Fitting a minibinder to a MaoC-like dehydratase domain

This site poses a problem of mixed chemistry: a binder must cover hydrophobic side chains spread over helices, strands and loops while accommodating the charges and exposed backbone between them. The target is an Actinomycetota protein containing the N-terminal domain of a MaoC-like dehydratase.

Target sequence: MSISDGPYYEDMQKGLIFPAPPAVVLDSGLASVYQSIAGEALPLVLDPKLCGEVTGIEQRIVSPGLLLHLSIGASTVATKKVIANLFYRNVRILRPVFLGEVLHTTTEVVALQDSHSTGKGVLRGKVLLKITTYANDEKSLSIIELRWFVLKVRNYQVTMMTLARIRN

Starting 84-residue minibinder: SFDVEKEFKKIKEKFVEELNENNISPQEKAKLVSIFKQMVKAFKELVESSEDNDDSFFKSSFFYIEVMEMYLNWLLEVVKYAKS

Co-folded model of the target and the binder:
Amino acid sequence: MSISDGPYYEDMQKGLIFPAPPAVVLDSGLASVYQSIAGEALPLVLDPKLCGEVTGIEQRIVSPGLLLHLSIGASTVATKKVIANLFYRNVRILRPVFLGEVLHTTTEVVALQDSHSTGKGVLRGKVLLKITTYANDEKSLSIIELRWFVLKVRNYQVTMMTLARIRN
Amino acid sequence: SFDVEKEFKKIKEKFVEELNENNISPQEKAKLVSIFKQMVKAFKELVESSEDNDDSFFKSSFFYIEVMEMYLNWLLEVVKYAKS
Repeated sequence: MSISDGPYYEDMQKGLIFPAPPAVVLDSGLASVYQSIAGEALPLVLDPKLCGEVTGIEQRIVSPGLLLHLSIGASTVATKKVIANLFYRNVRILRPVFLGEVLHTTTEVVALQDSHSTGKGVLRGKVLLKITTYANDEKSLSIIELRWFVLKVRNYQVTMMTLARIRN
Repeated sequence: SFDVEKEFKKIKEKFVEELNENNISPQEKAKLVSIFKQMVKAFKELVESSEDNDDSFFKSSFFYIEVMEMYLNWLLEVVKYAKS
């Protein structure tokens, strides 16, 4: 992986795991900021009395939307040179996560596919990523993300890659 | 265009089937279905507020469906946790 400006498609290989960015503490302040920005009104998250009545759980549950946004944001260590995101698949929350827990996220390259080539070589490729988020070091969210990156090959002019659009 | 309401109806039906398979009482089921409907409304408002963003993945109809299935999965995991 290039320290200077990667990762590019050629820096990736099946099984590569990007280290987690700095962990995030899920405190009430973060939850309140997310709610105000996203306008989220989930009763189980916002109303502890209702949550207790329905589920018997007295701890405040963290919004699944907040977990997803934090997980995708943490995956950007692998996607700095992405041209296009194609889709997400198999997004699963494996257990509820509560205020006070600490999140970290790892991103793994599951598959690669050369996408656009010339007689002079590969210009871009598609990368399938697996994103896994842990709360207090216990797996809490798993995303199988198929992102087809149109990534530039090292030494390719950036201007050409920024003009590309995904044709599916 | 793509029929988002039809897809949400399918997701709701799948959610109710999962509740029946987990032996959820009729009273609990009614409350959970009401909460699910509120989550769908909140999510639609979130997505609509971000439509001016040029990030293409929020504009994909498949992304909306994946996120709603995640919310369904999350709600079921909350119920399972409460019963363990």

All structures and binding outcomes here are predictions, with no measurements behind them. Each variant carries substitutions in the binder and is compared with the working design, the best so far.

Q: How does the variant with phenylalanine 58 to leucine, asparagine 73 to tryptophan and tryptophan 74 to methionine rank against the working design?

A: Far below it in predicted binding. Binder Trp74 originally nestles among target Leu44, Val45, Ile61, Pro64 and Ile93, while binder Asn73 hydrogen-bonds to the target's Ile93 backbone. Losing either could matter, but the variant cannot be placed reliably.

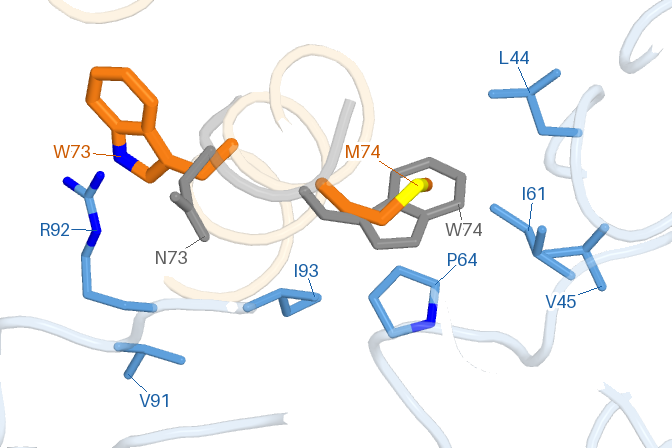
Tryptophan 74 to methionine and asparagine 73 to tryptophan near target Leu44 and Ile93, with old side chains gray, new ones orange and target residues blue. The close-ups each come from a single predicted structure, whose polar contacts are dashed; the text follows the consensus of the predictions, so the two can differ.

Q: Do glutamate 77 to tyrosine and valine 78 to threonine affect binding at all?

A: Yes, they are predicted to weaken it. Binder Glu77 lies against target Leu94 and Arg95, and binder Val78 against target Ile61. Threonine's hydroxyl may suit that greasy neighbour poorly, though the new binding geometry is uncertain.

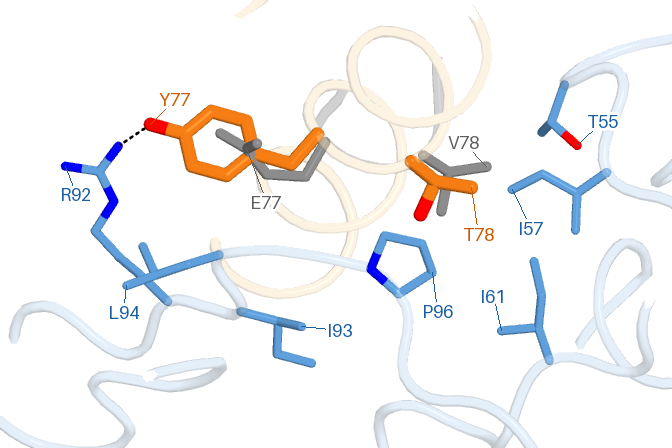
Glutamate 77 to tyrosine and valine 78 to threonine near target Ile61 and Leu94.

Q: Are alanine 30 to glutamate, leucine 46 to alanine and glutamate 77 to alanine favourable?

A: They are predicted to be about neutral, and are not kept. Position 30 stays off the target, position 46 leaves target Ala38, and position 77 retains only target Arg95. Neither long side chain seems essential in this background.

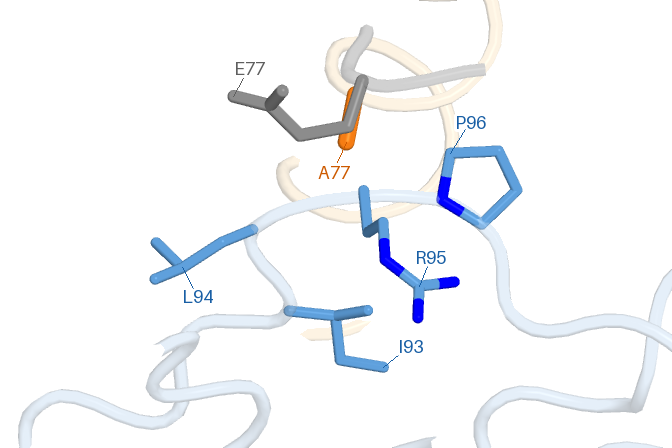
Glutamate 77 to alanine near target Leu94 and Arg95.

Q: Would phenylalanine 63 to asparagine, tyrosine 64 to phenylalanine and tyrosine 81 to leucine mature affinity?

A: Yes, predicted affinity improves, and all three enter the working design. Binder Leu81 keeps target Pro96 and Phe98 and trades Ile57 for Thr55, perhaps fitting better than a ring. Position 63 loses most of its packing and position 64 has no lasting contact, so the source of the gain is unclear.

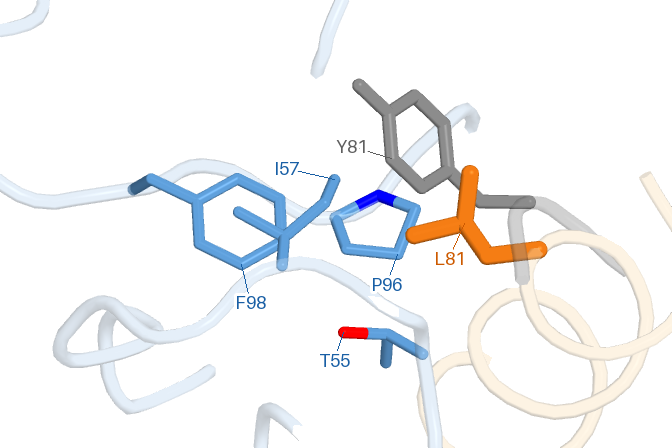
Tyrosine 81 to leucine among target Thr55, Ile57, Pro96 and Phe98.

Q: Isoleucine 35 to proline with glutamate 77 to aspartate: gain, loss or wash?

A: A predicted loss. Proline, which tends to disrupt helices, exchanges target Leu44 and Val54 for Pro43. The shorter aspartate only grazes target Ile93, giving up Leu94, Arg95 and Pro96.

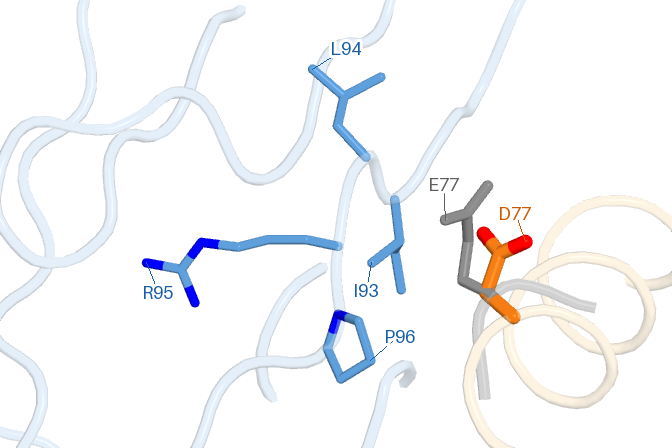
Glutamate 77 to aspartate beside target Ile93 through Pro96.

Q: Do asparagine 63 to glutamine, asparagine 73 to glutamine and glutamate 77 to methionine carry any binding penalty?

A: Yes, a predicted penalty. Binder Gln63 hydrogen-bonds to the target's Tyr88 backbone and binder Met77 adds target Ile93, but position 73 loses its light contacts and binder Leu81 leaves target Thr55. These mixed changes offer no clear explanation.

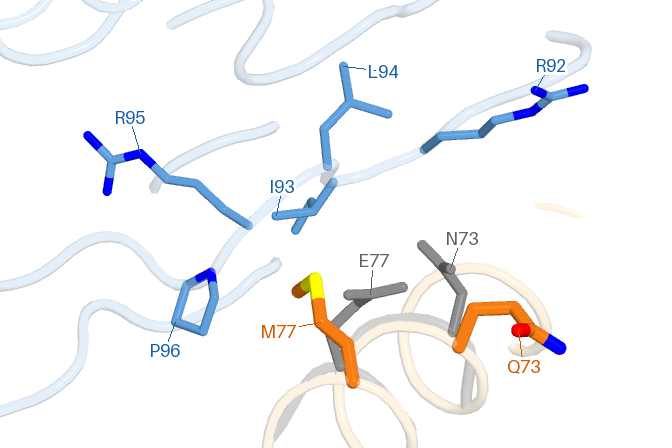
Glutamate 77 to methionine and asparagine 73 to glutamine beside target Arg92 through Pro96.

Q: Where do glutamine 38 to isoleucine and leucine 81 to isoleucine rank?

A: Below the working design in predicted binding. Position 38 still meets target Pro43, and position 81 still meets target Thr55, Pro96 and Phe98. Isoleucine branches nearer the backbone, which might disturb helical packing; elsewhere, binder Trp74 loses target Leu42.

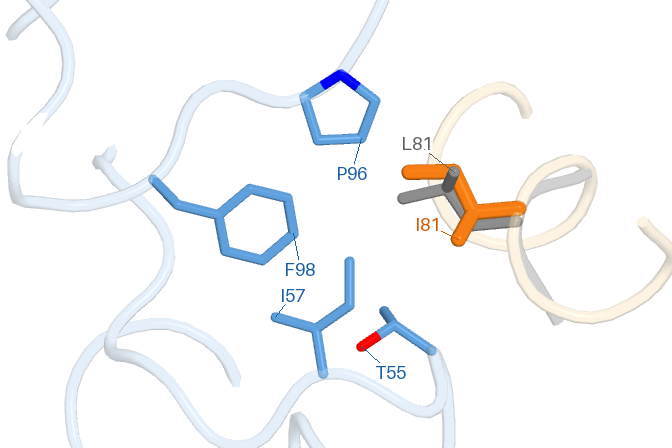
Leucine 81 to isoleucine among target Thr55, Pro96 and Phe98.

Q: Do glutamate 45 to glutamine and phenylalanine 57 to methionine do anything to binding?

A: Yes, they are predicted to strengthen it greatly, and both join the working design. Where glutamate only brushes target Ala41, glutamine hydrogen-bonds to its backbone and rests on Gly39. Removing a negative charge near target Glu40 may also help. Flexible methionine keeps the ring's contacts with target Leu68, Ile72 and Tyr88 and adds His69. Binder Lys31 also gains a salt bridge to target Glu53. Neither substitution can be credited alone.

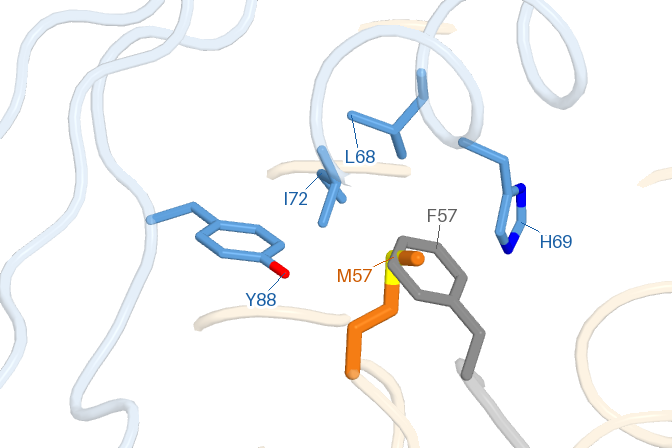
Phenylalanine 57 to methionine among target Leu68, His69, Ile72 and Tyr88.

Q: Could you say whether lysine 37 to leucine, glutamine 45 to serine and leucine 81 to phenylalanine are favourable?

A: No, they are predicted to be strongly unfavourable. Serine appears too short to keep the hydrogen bond to target Ala41, and phenylalanine swaps target Thr55 for Ile57. Position 37 remains outside the interface.

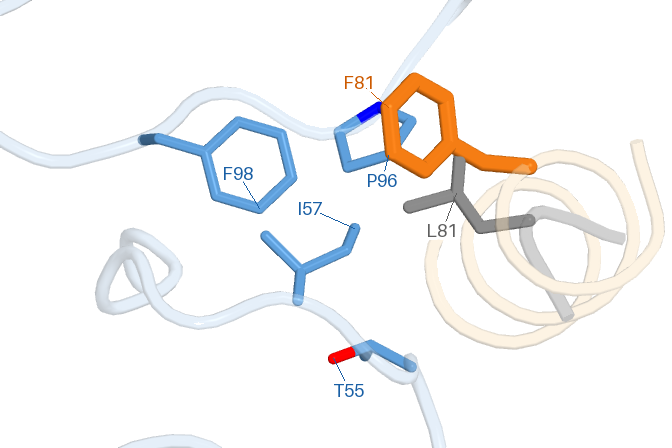
Leucine 81 to phenylalanine among target Thr55, Ile57, Pro96 and Phe98.

Q: Would methionine 39 to isoleucine, phenylalanine 43 to serine and serine 60 to valine count as affinity-maturing?

A: No, they sharply erode predicted affinity. Isoleucine settles against target Leu42 and valine reaches target Ile72 and Tyr88, but the binder shifts, losing its salt bridge and its hydrogen bonds to target Ala38 and Ala41. Binder Phe43 has no stable target contact and may instead support the fold.

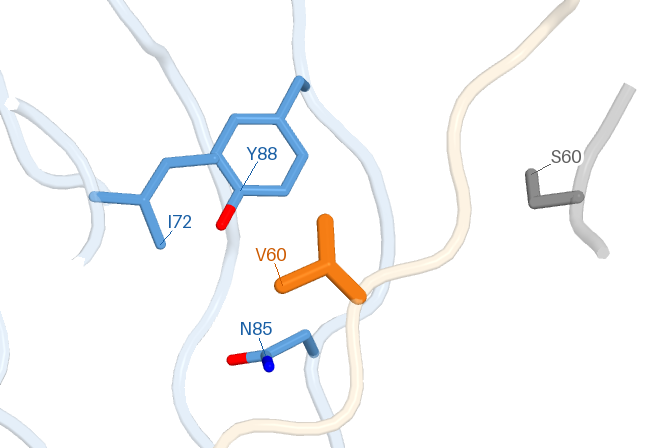
Serine 60 to valine near target Ile72 and Tyr88, with the old binder overlaid on the new pose.

Q: A quick check on asparagine 23 to proline, lysine 44 to glutamine and phenylalanine 62 to arginine: gain, loss or wash?

A: A loss in computed binding. Arginine picks up target Phe87, while the other two positions stay off the target. The contacts do not explain the decline.

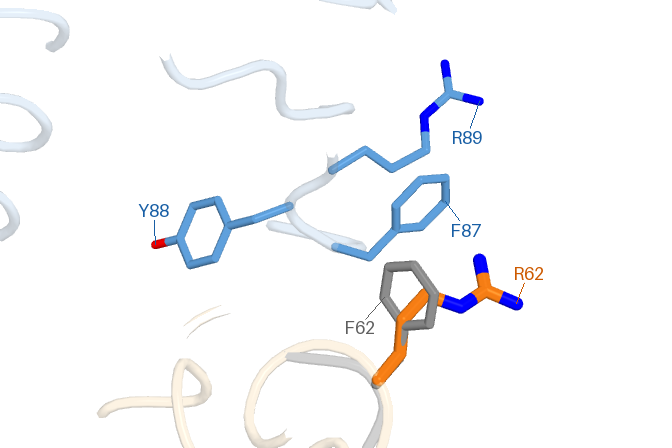
Phenylalanine 62 to arginine near target Phe87, Tyr88 and Arg89.

Q: With glutamate 66 to valine, valine 78 to alanine and leucine 81 to histidine, is there any binding penalty?

A: Yes, a large predicted one. Valine cannot reproduce glutamate's hydrogen bond to the target's Asn90 backbone, and alanine loosens the packing against target Ile61 and Pro96. Histidine gains a hydrogen bond to the target's Thr55 backbone, apparently without compensating.

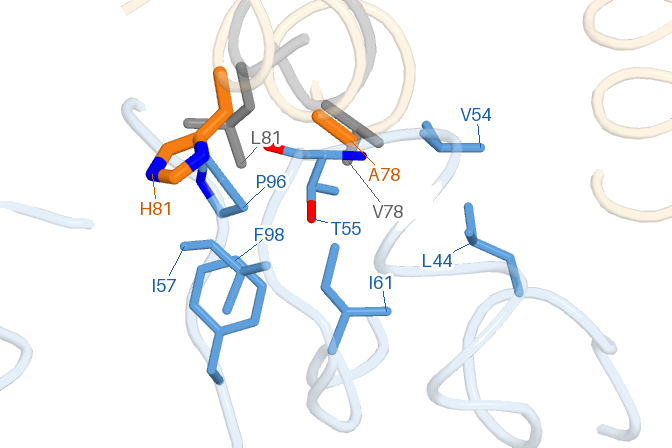
Leucine 81 to histidine and valine 78 to alanine near target Thr55, Ile61 and Pro96.

Q: How do isoleucine 35 to phenylalanine and leucine 46 to alanine rank against the working design?

A: Far below it in modelled binding. Phenylalanine meets target Leu44, but alanine abandons target Ala38 and His69, and the hydrogen bonds to target Ala38 and Ala41 disappear. The same alanine appears in the earlier neutral variant, so either binder Leu46 matters more now or the bulky ring is responsible.

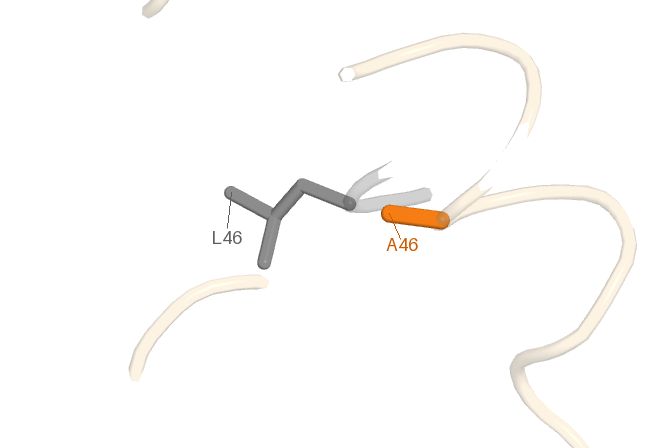
Leucine 46 to alanine, with the old binder overlaid on the new pose and no target residue close enough to draw.

Q: Do leucine 46 to alanine, serine 60 to valine and leucine 81 to phenylalanine change binding?

A: Yes, they greatly weaken predicted binding. Phenylalanine adds target Ile57 and valine skims target His69, Ile72 and Tyr88. However, position 46 disengages, the binder shifts, and the same two hydrogen bonds go. Extra packing seems a poor exchange for that grip.

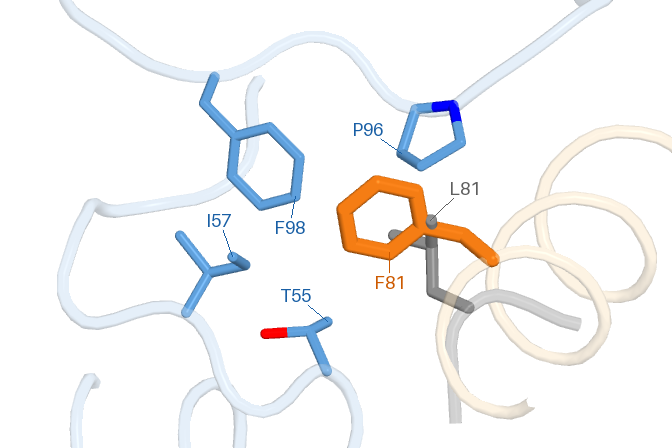
Leucine 81 to phenylalanine near target Thr55, Ile57, Pro96 and Phe98.

Q: Are valine 47 to tyrosine and valine 67 to leucine favourable for binding?

A: No, the prediction is strongly unfavourable. Leucine, though larger, makes less contact with target Leu68, and position 47 stays off the target. The hydrogen bonds to target Ala38 and Ala41 vanish, perhaps because added bulk alters how the binder's helices sit together.

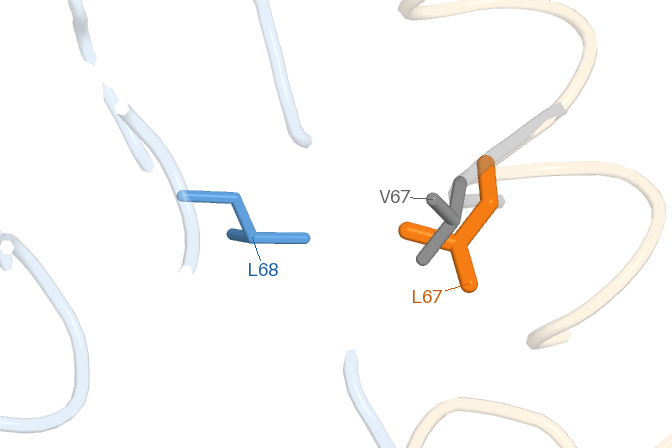
Valine 67 to leucine beside target Leu68.

Q: Would lysine 31 to leucine, phenylalanine 62 to glutamate and tyrosine 71 to lysine mature affinity?

A: No, predicted affinity falls steeply. Glutamate gains a salt bridge to target Arg89, but leucine forfeits the one to target Glu53. Lysine keeps only target Pro64, losing tyrosine's hydrogen bonds to target Glu40 and the Gly65 backbone, which may depend on a hydroxyl held by a rigid ring.

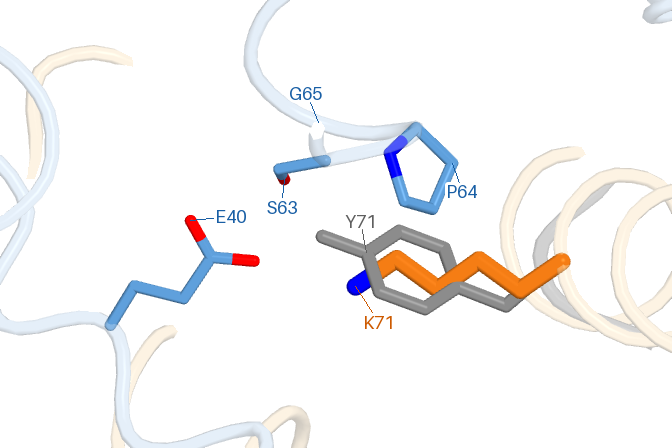
Tyrosine 71 to lysine near target Glu40, Pro64 and Gly65.

Q: Lysine 31 to tyrosine with methionine 57 to asparagine: gain, loss or wash?

A: A large predicted loss. Tyrosine replaces the salt bridge with packing against target Val54. Asparagine loses methionine's hold on target Leu68, His69, Ile72 and Tyr88, probably being too short and polar for that patch.

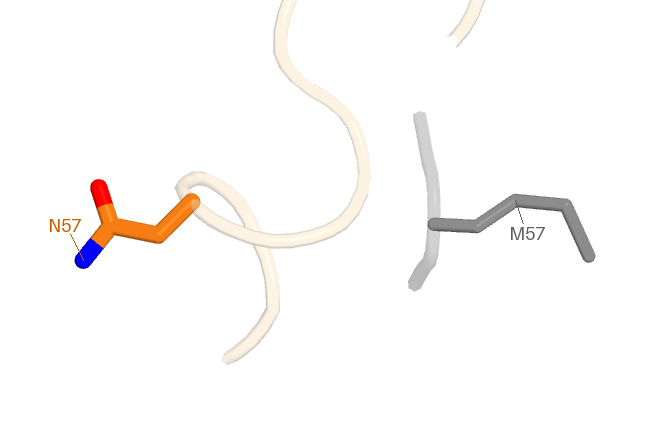
Methionine 57 to asparagine, with the old binder overlaid on the new pose and no target residue close enough to draw.

The best design carries glutamate 45 to glutamine, phenylalanine 57 to methionine, phenylalanine 63 to asparagine, tyrosine 64 to phenylalanine and tyrosine 81 to leucine. It is predicted to bind far better than the start, with a confidently modelled interface.

Final sequence: SFDVEKEFKKIKEKFVEELNENNISPQEKAKLVSIFKQMVKAFKQLVESSEDNDDSMFKSSFNFIEVMEMYLNWLLEVVKLAKS

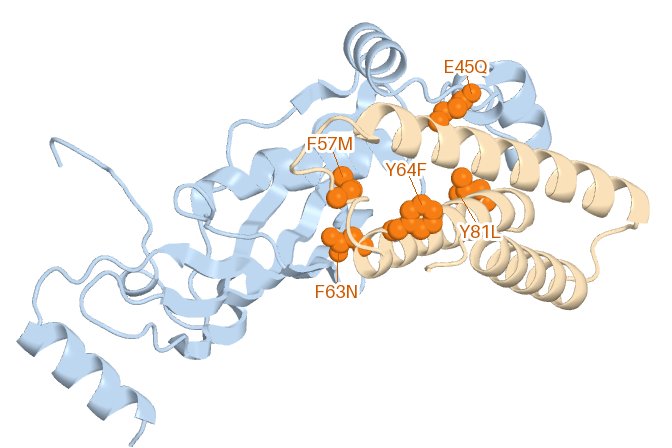
The final complex, with the target pale blue, the binder pale orange and substituted side chains as orange spheres.

The predictions favour a hydrophobic centre built from binder Val67, Met70, Trp74 and Val78, covering target Ile61, Pro64, Leu68 and Ile93. Flanking it, they favour flexible methionine at binder position 57 and leucine at 81.

They also favour polar side chains that reach the target's backbone: binder Gln45, Ser49, Asn63, Glu66, Tyr71 and Asn73 hydrogen-bond to target Ala41, Ala38, Tyr88, Asn90, Gly65 and Ile93, respectively. Binder Lys31 supplies a positive partner for target Glu53.

Because the substitutions come in groups, the cautions are tentative. The predictions argue against shrinking the central side chains, putting proline in a contact helix, or adding bulk at binder positions 47 and 67. Above all, they favour preserving the hydrogen bonds to target Ala38 and Ala41, whose loss repeatedly accompanies large declines even when new packing appears elsewhere.